Client: The target is the bacterial type IV secretion system putative lipoprotein VirB7: MKKYILALLILVVVSACSNNSWRTASRESAGIAPRPDIDKSAVIEVYAADAYSWRGWFAVHTWIALKTENAAEYTVYEVVGWRVRSGLPALREYKTPTPDRFWYGAEPQKVLSIQGDKAARLIPQITSAISRYPWANEYTIFPGPNSNTFPAWIGLQVPELELKMPFNAIGSGYAD

The starting minibinder is: MKLRRIKTFDIESKKGEKLRVDFYQLKENKFKVGIYDEDDEYLGFFTSKENAEKYIEMIRKNFKVKEEREEE

In silico complex, binder last:
């Protein structure tokens, strides 16, 4: 039975599976993030991308991207399950100028986009909330905490974001 | 808590993927959705009544519904 393994993460399938279709899927920028070399404002973005194959009709993966004013890169925060199986925190952080990359071939969509003074004011509140995230070392696709629990929880900590998770961000309700 | 199966779909995507989707009601506003493919791969999760209705709408709109059964 592979139902929970496949539903857990496309990342686990990507790293362990010999199926090459998702390994060769685009990881390029979708061109929807404000470019740091053009837009110097502070930016908050939350992205969603469909899970692999038929699972994408029912589930997405979500992540948060933050850029401070004048920064050359975004900092991306996301929760991924394969890291726990490797003995690492599920919550990871990395820098990139292109936070809007395809997620194992699925095009990202913006769930939230805030720019300018509002973003500059809210970013410290978001990073403070991230430091308090209760499940940084845990991952369970069902019932959670999972990749969608993380942005949902941040939205509860920073209500001014008015973050509304997609209906198919399964695991968002674990944050409640 | 008893699971009451309320609806089952047998569906096919435009890519020919064949799925069975089961909806269970646990409480007034707590549902479980279970999806199986031909290889017995499974995705299950809890959801609200409102979101379960959105999944039903999405299935009817985007899949070829081979069979839809109501259960009690």
């Amino acid at each position: 039975m592979k139902k929970y393994i496949l539903a857990l993460l496309i990342l686990v399938v990507v790293s362990a599976c010999s199926n090459n279709s998702w390994r060769t899927a685009s990881r390029e920028s979708a061109g929807i993030a404000p470019r740091p070399d053009i837009d110097k404002s502070a930016v908050i973005e939350v992205y969603a991308a469909d899970a692999y194959s038929w699972r994408g009709w029912f589930a997405v993966h979500t992540w948060i991207a933050l850029k401070t004013e004048n920064a050359a890169e975004y900092t991306v925060y996301e929760v991924v399950g394969w890291r726990v199986r490797s003995g690492l925190p599920a919550l990871r952080e990395y820098k990139t100028p292109t936070p809007d990359r395809f997620w194992y071939g699925a095009e990202p969509q913006k769930v939230l986009s805030i720019q300018g003074d509002k973003a500059a004011r809210l970013i410290p509140q978001i990073t403070s909330a991230i430091s308090r995230y209760p499940w940084a070392n845990e991952y369970t696709i069902f019932p959670g905490p999972n990749s969608n629990t993380f942005p949902a929880w941040i939205g509860l900590q920073v209500p001014e974001l008015e973050l509304k998770m997609p209906f198919n961000a399964i695991g968002s309700g674990y944050a409640d | 808590m008893k699971l009451r199966r309320i609806k089952t779909f047998d569906i096919e995507s435009k890519k020919g993927e064949k799925l069975r989707v089961d909806f269970y009601q646990l409480k007034e506003n707590k549902f479980k959705v279970g999806i199986y493919d031909e290889d017995d791969e499974y995705l299950g999760f809890f959801t609200s009544k409102e979101n379960a209705e959105k999944y039903i709408e999405m299935i009817r709109k985007n899949f070829k519904v081979k069979e839809e059964r109501e259960e009690e």

Consultant: None of these binders has been made or tested, so structures and outcomes alike are predictions.

Client: Binder Glu41 forms a salt bridge with target Arg55, binder Phe45 touches target Phe142 and Ile170, and binder Ile59 meets target Phe58. How do Glu41Leu, Phe45Leu and Ile59Arg together alter recognition?

Consultant: Predicted recognition worsens greatly, with no reliable binding pose. Losing an ion pair, shrinking an aromatic residue and putting charge against a ring could each contribute.

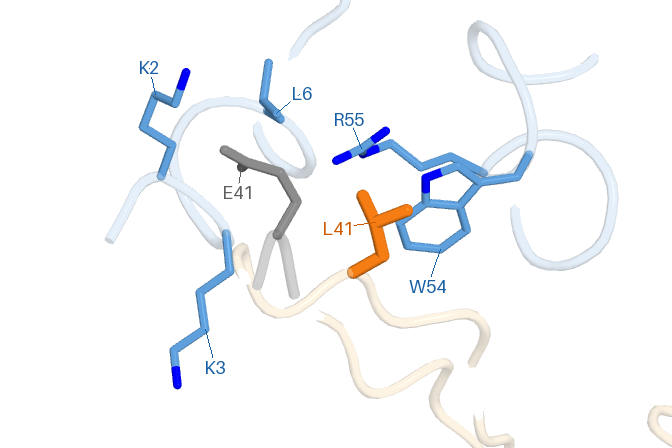
Glu41Leu overlaid on the earlier pose, with the old side chain gray, the new orange, and target Lys2, Lys3, Leu6, Trp54 and Arg55 blue. Throughout, dashed lines are the polar contacts of just the one model drawn; the text counts only contacts that most of the models share.

Client: Phe63, in a binder loop, rests against target Trp57. Would Phe63Leu be a gain or a loss?

Consultant: A large predicted loss. No convincing complex emerges, suggesting that leucine cannot replace a broad aromatic face against tryptophan.

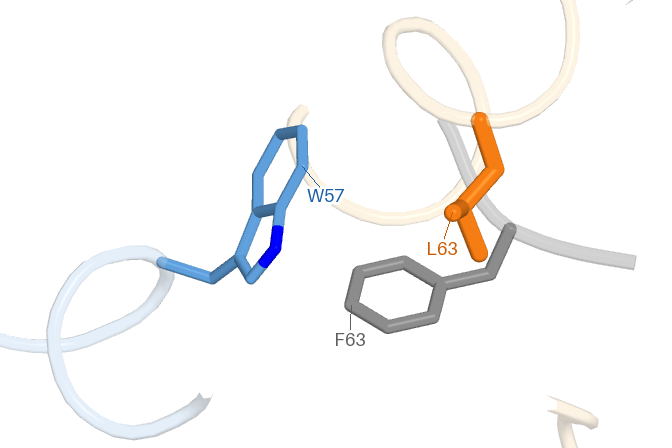
Phe63Leu overlaid on the earlier pose, beside target Trp57.

Client: Ile35, on the binder's third strand, touches target Trp54 and Phe58. Gain, loss or no change from Ile35Val?

Consultant: A predicted gain, making this mutant the running best. Valine keeps both contacts and binder Leu19 now reaches target Phe58, although binder Glu17 loses its hydrogen bond to target Ser53. Trimming a methyl group may let the target's rings settle closer.

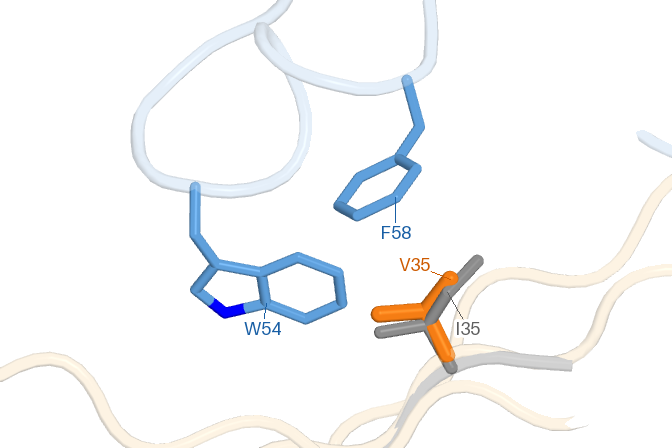
Ile35Val with target Trp54 and Phe58.

Client: On the binder's fourth strand, Tyr42 grazes target Trp54 and Arg55, and Gly44 grazes target Phe142. Would Tyr42Pro and Gly44Pro, with Phe63Leu, disrupt binding?

Consultant: Yes, modelled binding is severely disrupted, with no dependable pose. Phe63Leu is already damaging alone, and proline at 42 may also disturb the strand's hydrogen bonding.

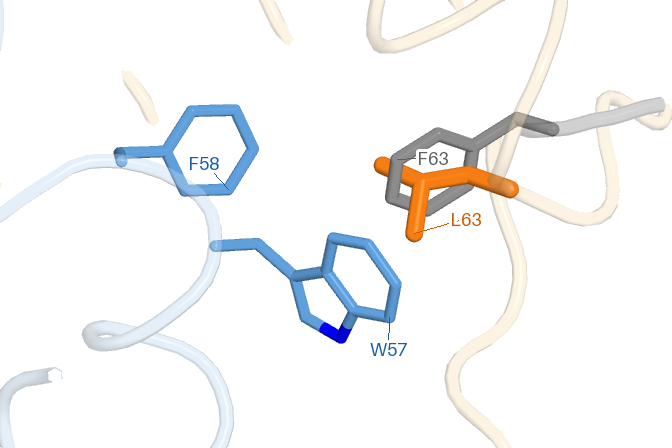
Phe63Leu with target Trp57 and Phe58.

Client: Binder Leu3 has no lasting target contact, while binder Lys32 lies against target Phe142. Is Leu3Met with Lys32Phe and Phe63Leu affinity-enhancing, affinity-reducing or neutral?

Consultant: Strongly affinity-reducing, by prediction. The new residues at 32 and 63 keep their partners, but binder Asp37 loses its hydrogen bond and packing with target Trp54, and binder Leu19 leaves target Phe58. Phe63Leu is again the likely suspect.

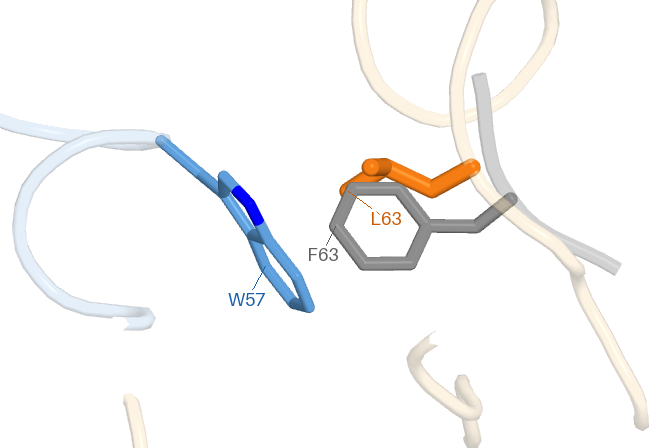
Phe63Leu with target Trp57.

Client: Glu17, on the binder's second strand, leans on target Trp54. How does Glu17Ile alter recognition?

Consultant: Predicted recognition worsens sharply, and no pose is trustworthy. This spot may need a flexible side chain with a polar tip.

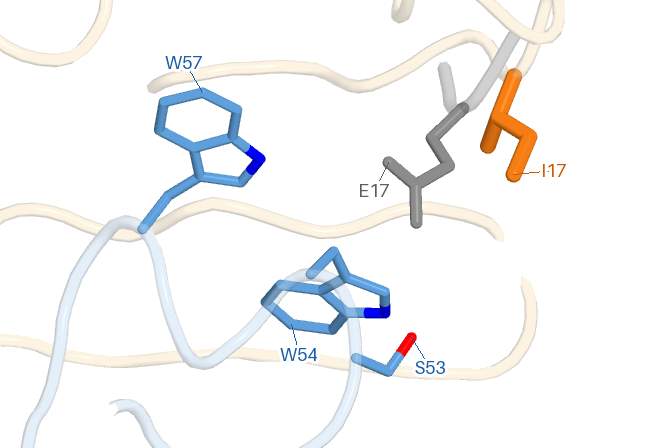
Glu17Ile overlaid on the earlier pose, near target Ser53, Trp54 and Trp57.

Client: Ser13, on the binder's first strand, makes no consistent target contact. Would Ser13Thr be a gain or a loss?

Consultant: A predicted loss. Threonine brushes target Trp54, while binder Leu19 loses target Phe58. The added bulk may nudge nearby packing out of place.

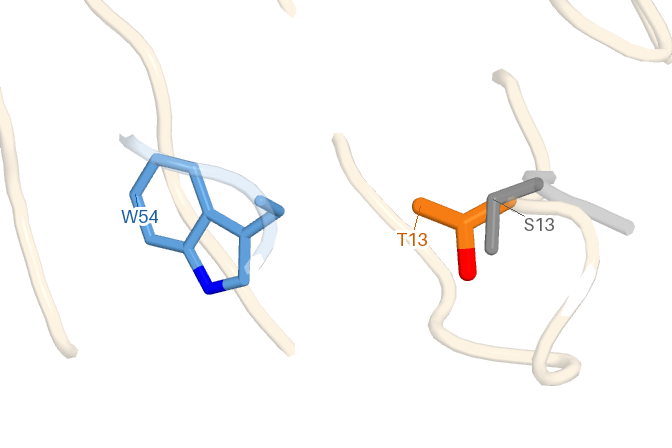
Ser13Thr with target Trp54.

Client: Binder Lys14, in a loop, and Glu70, on the fifth strand, lack stable target contacts, while Gly44 skims target Phe142. Gain, loss or no change from Lys14Pro, Gly44Pro and Glu70Asp?

Consultant: A computed gain, and all three join Ile35Val in the running best. Binder Pro14 meets target Trp57, and binder Pro44 sits against target Phe142, which binder Phe45 releases. Binder Glu17 regains its hydrogen bond to target Ser53, and binder Phe63 adds target Phe58. Proline rings often stack well on aromatics, a plausible explanation, though no single mutation can be credited.

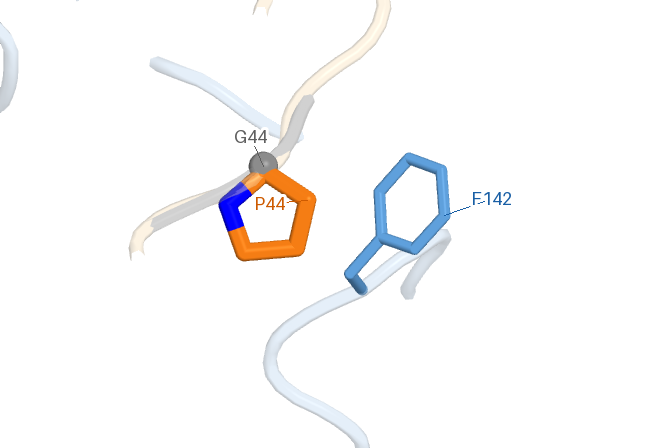
Gly44Pro beside target Phe142, with the old binder overlaid on the new pose.

Client: Tyr55, on the binder's helix, hydrogen-bonds to the backbone of target Phe58 and touches target Phe58, Phe167 and Asn168. Binder Asp40 has no regular partner. How would you categorise Asp40Phe with Tyr55Ile and Phe63Met?

Consultant: Strongly affinity-reducing in the model. Binder Ile55 retains only packing with target Phe58, binder Met63 keeps only target Trp57, and binder Phe40 finds no partner. Isoleucine lacks tyrosine's reach and hydroxyl, which probably contributes.

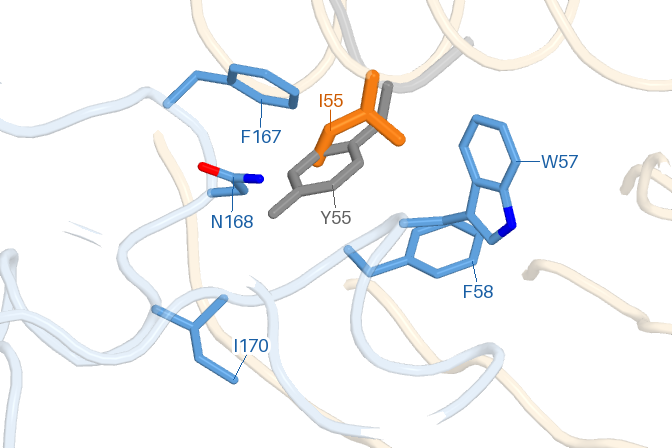
Tyr55Ile with target Trp57, Phe58, Phe167, Asn168 and Ile170.

Client: Binder Tyr42 brushes target Arg55, binder Phe63 spans target Trp57 and Phe58, and binder Arg69 has no lasting contact. Would Tyr42Ser, Phe63Leu and Arg69Ile disrupt binding?

Consultant: Yes, predicted binding suffers badly. The binder docks differently, its Leu63 touching both rings and its Ile69 reaching target Phe167. Those contacts alone don't explain the drop, but it matches the other Phe63Leu mutants.

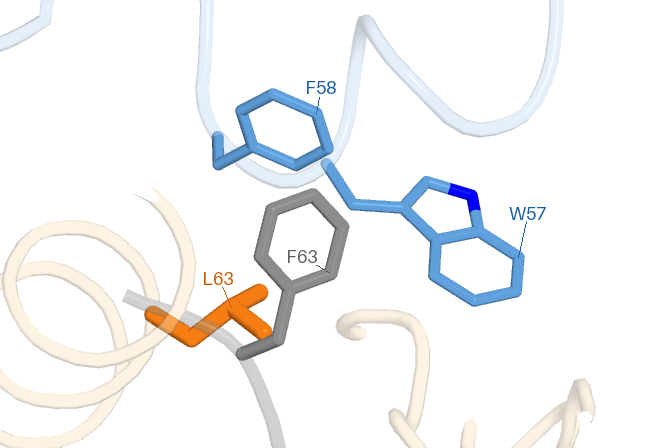
Phe63Leu beside target Trp57 and Phe58, with the old binder overlaid on the new pose.

Client: Binder Glu41 pairs with target Arg55, binder Leu43 contacts target Trp54, Arg55 and Ile170, and binder Phe45 contacts target Phe58 and Ile170. How do Glu41Asp, Leu43Arg and Phe45His alter recognition?

Consultant: Modelled recognition is far worse, in a different pose. Binder Asp41 only grazes target Trp54 and Arg55, binder Arg43 has no stable contact, and binder His45 skims target Ile141. The strand probably becomes too polar for this greasy patch.

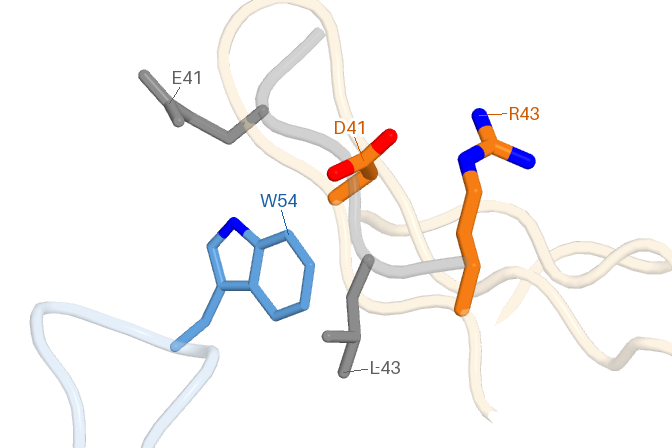
Glu41Asp and Leu43Arg near target Trp54, with the old binder overlaid on the new pose.

Client: Would Leu43Lys alone, replacing that same leucine, be a gain or a loss?

Consultant: A large predicted loss. The pose shifts, the lysine meets target Phe142, and binder Lys32 and Pro44 lose that ring. The salt bridge to target Arg55 also breaks. Positive charge seems unwelcome among hydrophobic groups and beside an arginine.

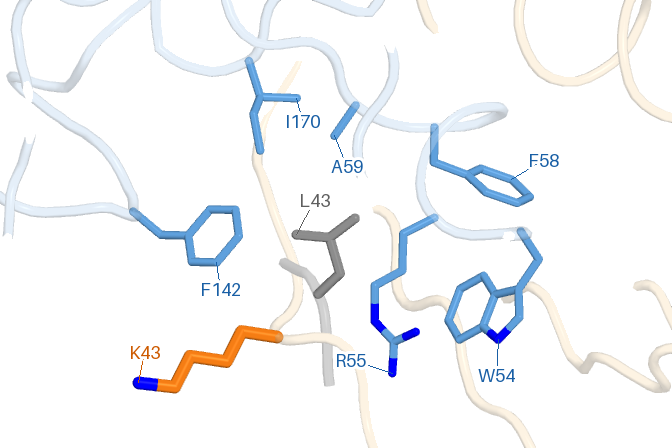
Leu43Lys with target Trp54, Arg55, Phe58, Ala59, Phe142 and Ile170.

Client: Met58, on the binder's helix, lies against target Trp57 and Phe58. Gain, loss or no change from Met58Gln with the fourth-strand mutations Tyr42Ile and Phe45Asn?

Consultant: A heavy computed loss, without a credible pose. Polar amides replace two hydrophobic partners of target Phe58, probably making its burial less favorable.

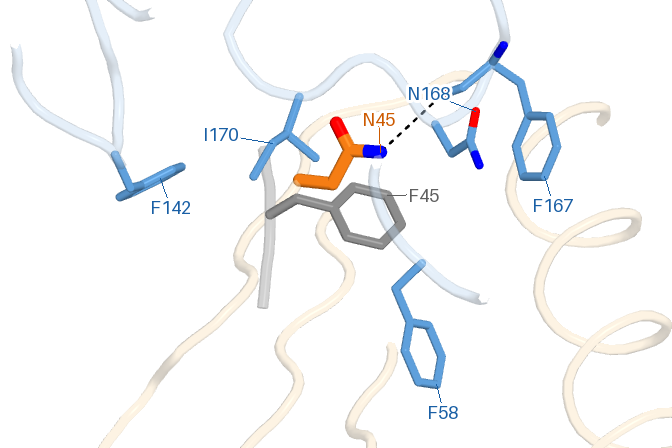
Phe45Asn with target Phe58, Phe142, Phe167, Asn168 and Ile170.

Client: Binder Ile11 grazes target Phe58, binder Pro14 meets target Trp57, and binder Glu17 engages target Ser53 and Trp54. Would Ile11Arg, Pro14Ile and Glu17Phe disrupt binding?

Consultant: Yes, severe disruption is predicted, leaving the pose uncertain. Phenylalanine cannot supply glutamate's hydrogen bond, and arginine brings charge near a hydrophobic patch, but their effects cannot be separated.

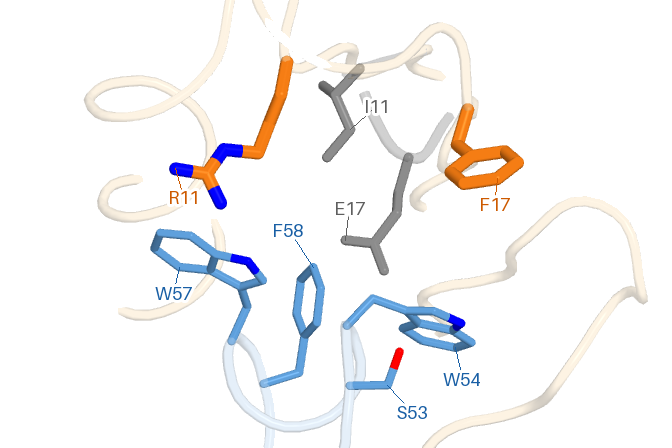
Glu17Phe and Ile11Arg overlaid on the earlier pose, near target Ser53, Trp54, Trp57 and Phe58.

Client: Binder Ser13 brushes target Trp57. Binder Pro44 and Phe46 share target Phe142, with Phe46 also touching target Pro143. How would you categorise Ser13Asp with Pro44Tyr and Phe46Tyr?

Consultant: Strongly affinity-reducing, by prediction. Binder Asp13 grazes target Trp54 and Trp57. Both tyrosines and binder Phe45 touch target Phe142, but binder Lys32 leaves it, and the Phe46 contact with target Pro143 and the hydrogen bond to target Ser53 disappear. Crowding is a possible cause.

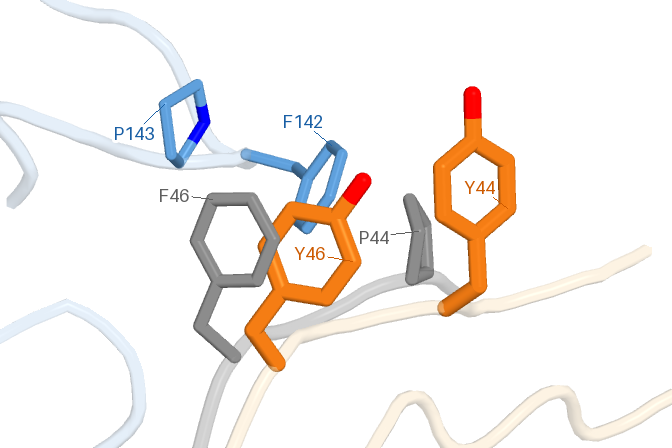
Phe46Tyr and Pro44Tyr with target Phe142 and Pro143.

Client: Which design is best overall?

Consultant: The one carrying Lys14Pro, Ile35Val, Gly44Pro and Glu70Asp, predicted to be far better than the start, with a confidently modelled interface: MKLRRIKTFDIESPKGEKLRVDFYQLKENKFKVGVYDEDDEYLPFFTSKENAEKYIEMIRKNFKVKEERDEE

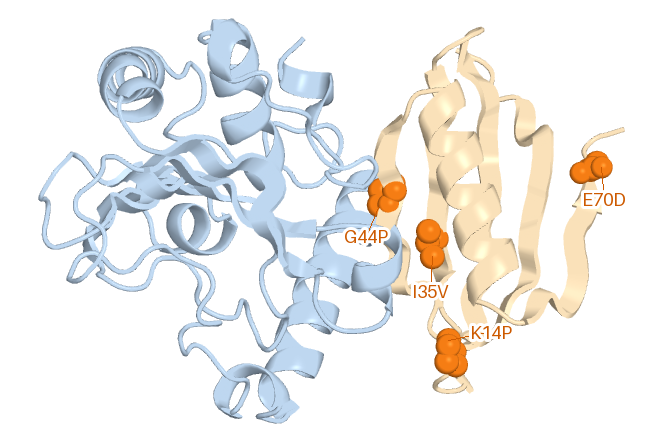
The final complex, with the target pale blue, the binder pale orange and the changed side chains as orange spheres.

Client: What does this target want from a binder?

Consultant: The predictions favor snug hydrophobic packing around target Trp54, Trp57 and Phe58. The binder supplies it through Leu19, Val21, a compact Val35, Leu43, Met58, Ile59 and aromatic Phe45 and Phe63. Binder Tyr55 adds a hydrogen bond to the target backbone and reaches target Phe167, while binder Lys32, Pro44 and Phe46 surround target Phe142. Prolines at 14 and 44 are favored as part of a combination.

Polar binder residues complete the fit: Glu17 with target Ser53, Asp37 with target Trp54, and Glu41 with target Arg55. Single mutations argue against leucine at binder position 63, lysine at 43, isoleucine at 17 and threonine at 13. Combinations warn, less specifically, against polar residues at 45, 58 and 59, losing Tyr55, and tyrosines at 44 and 46.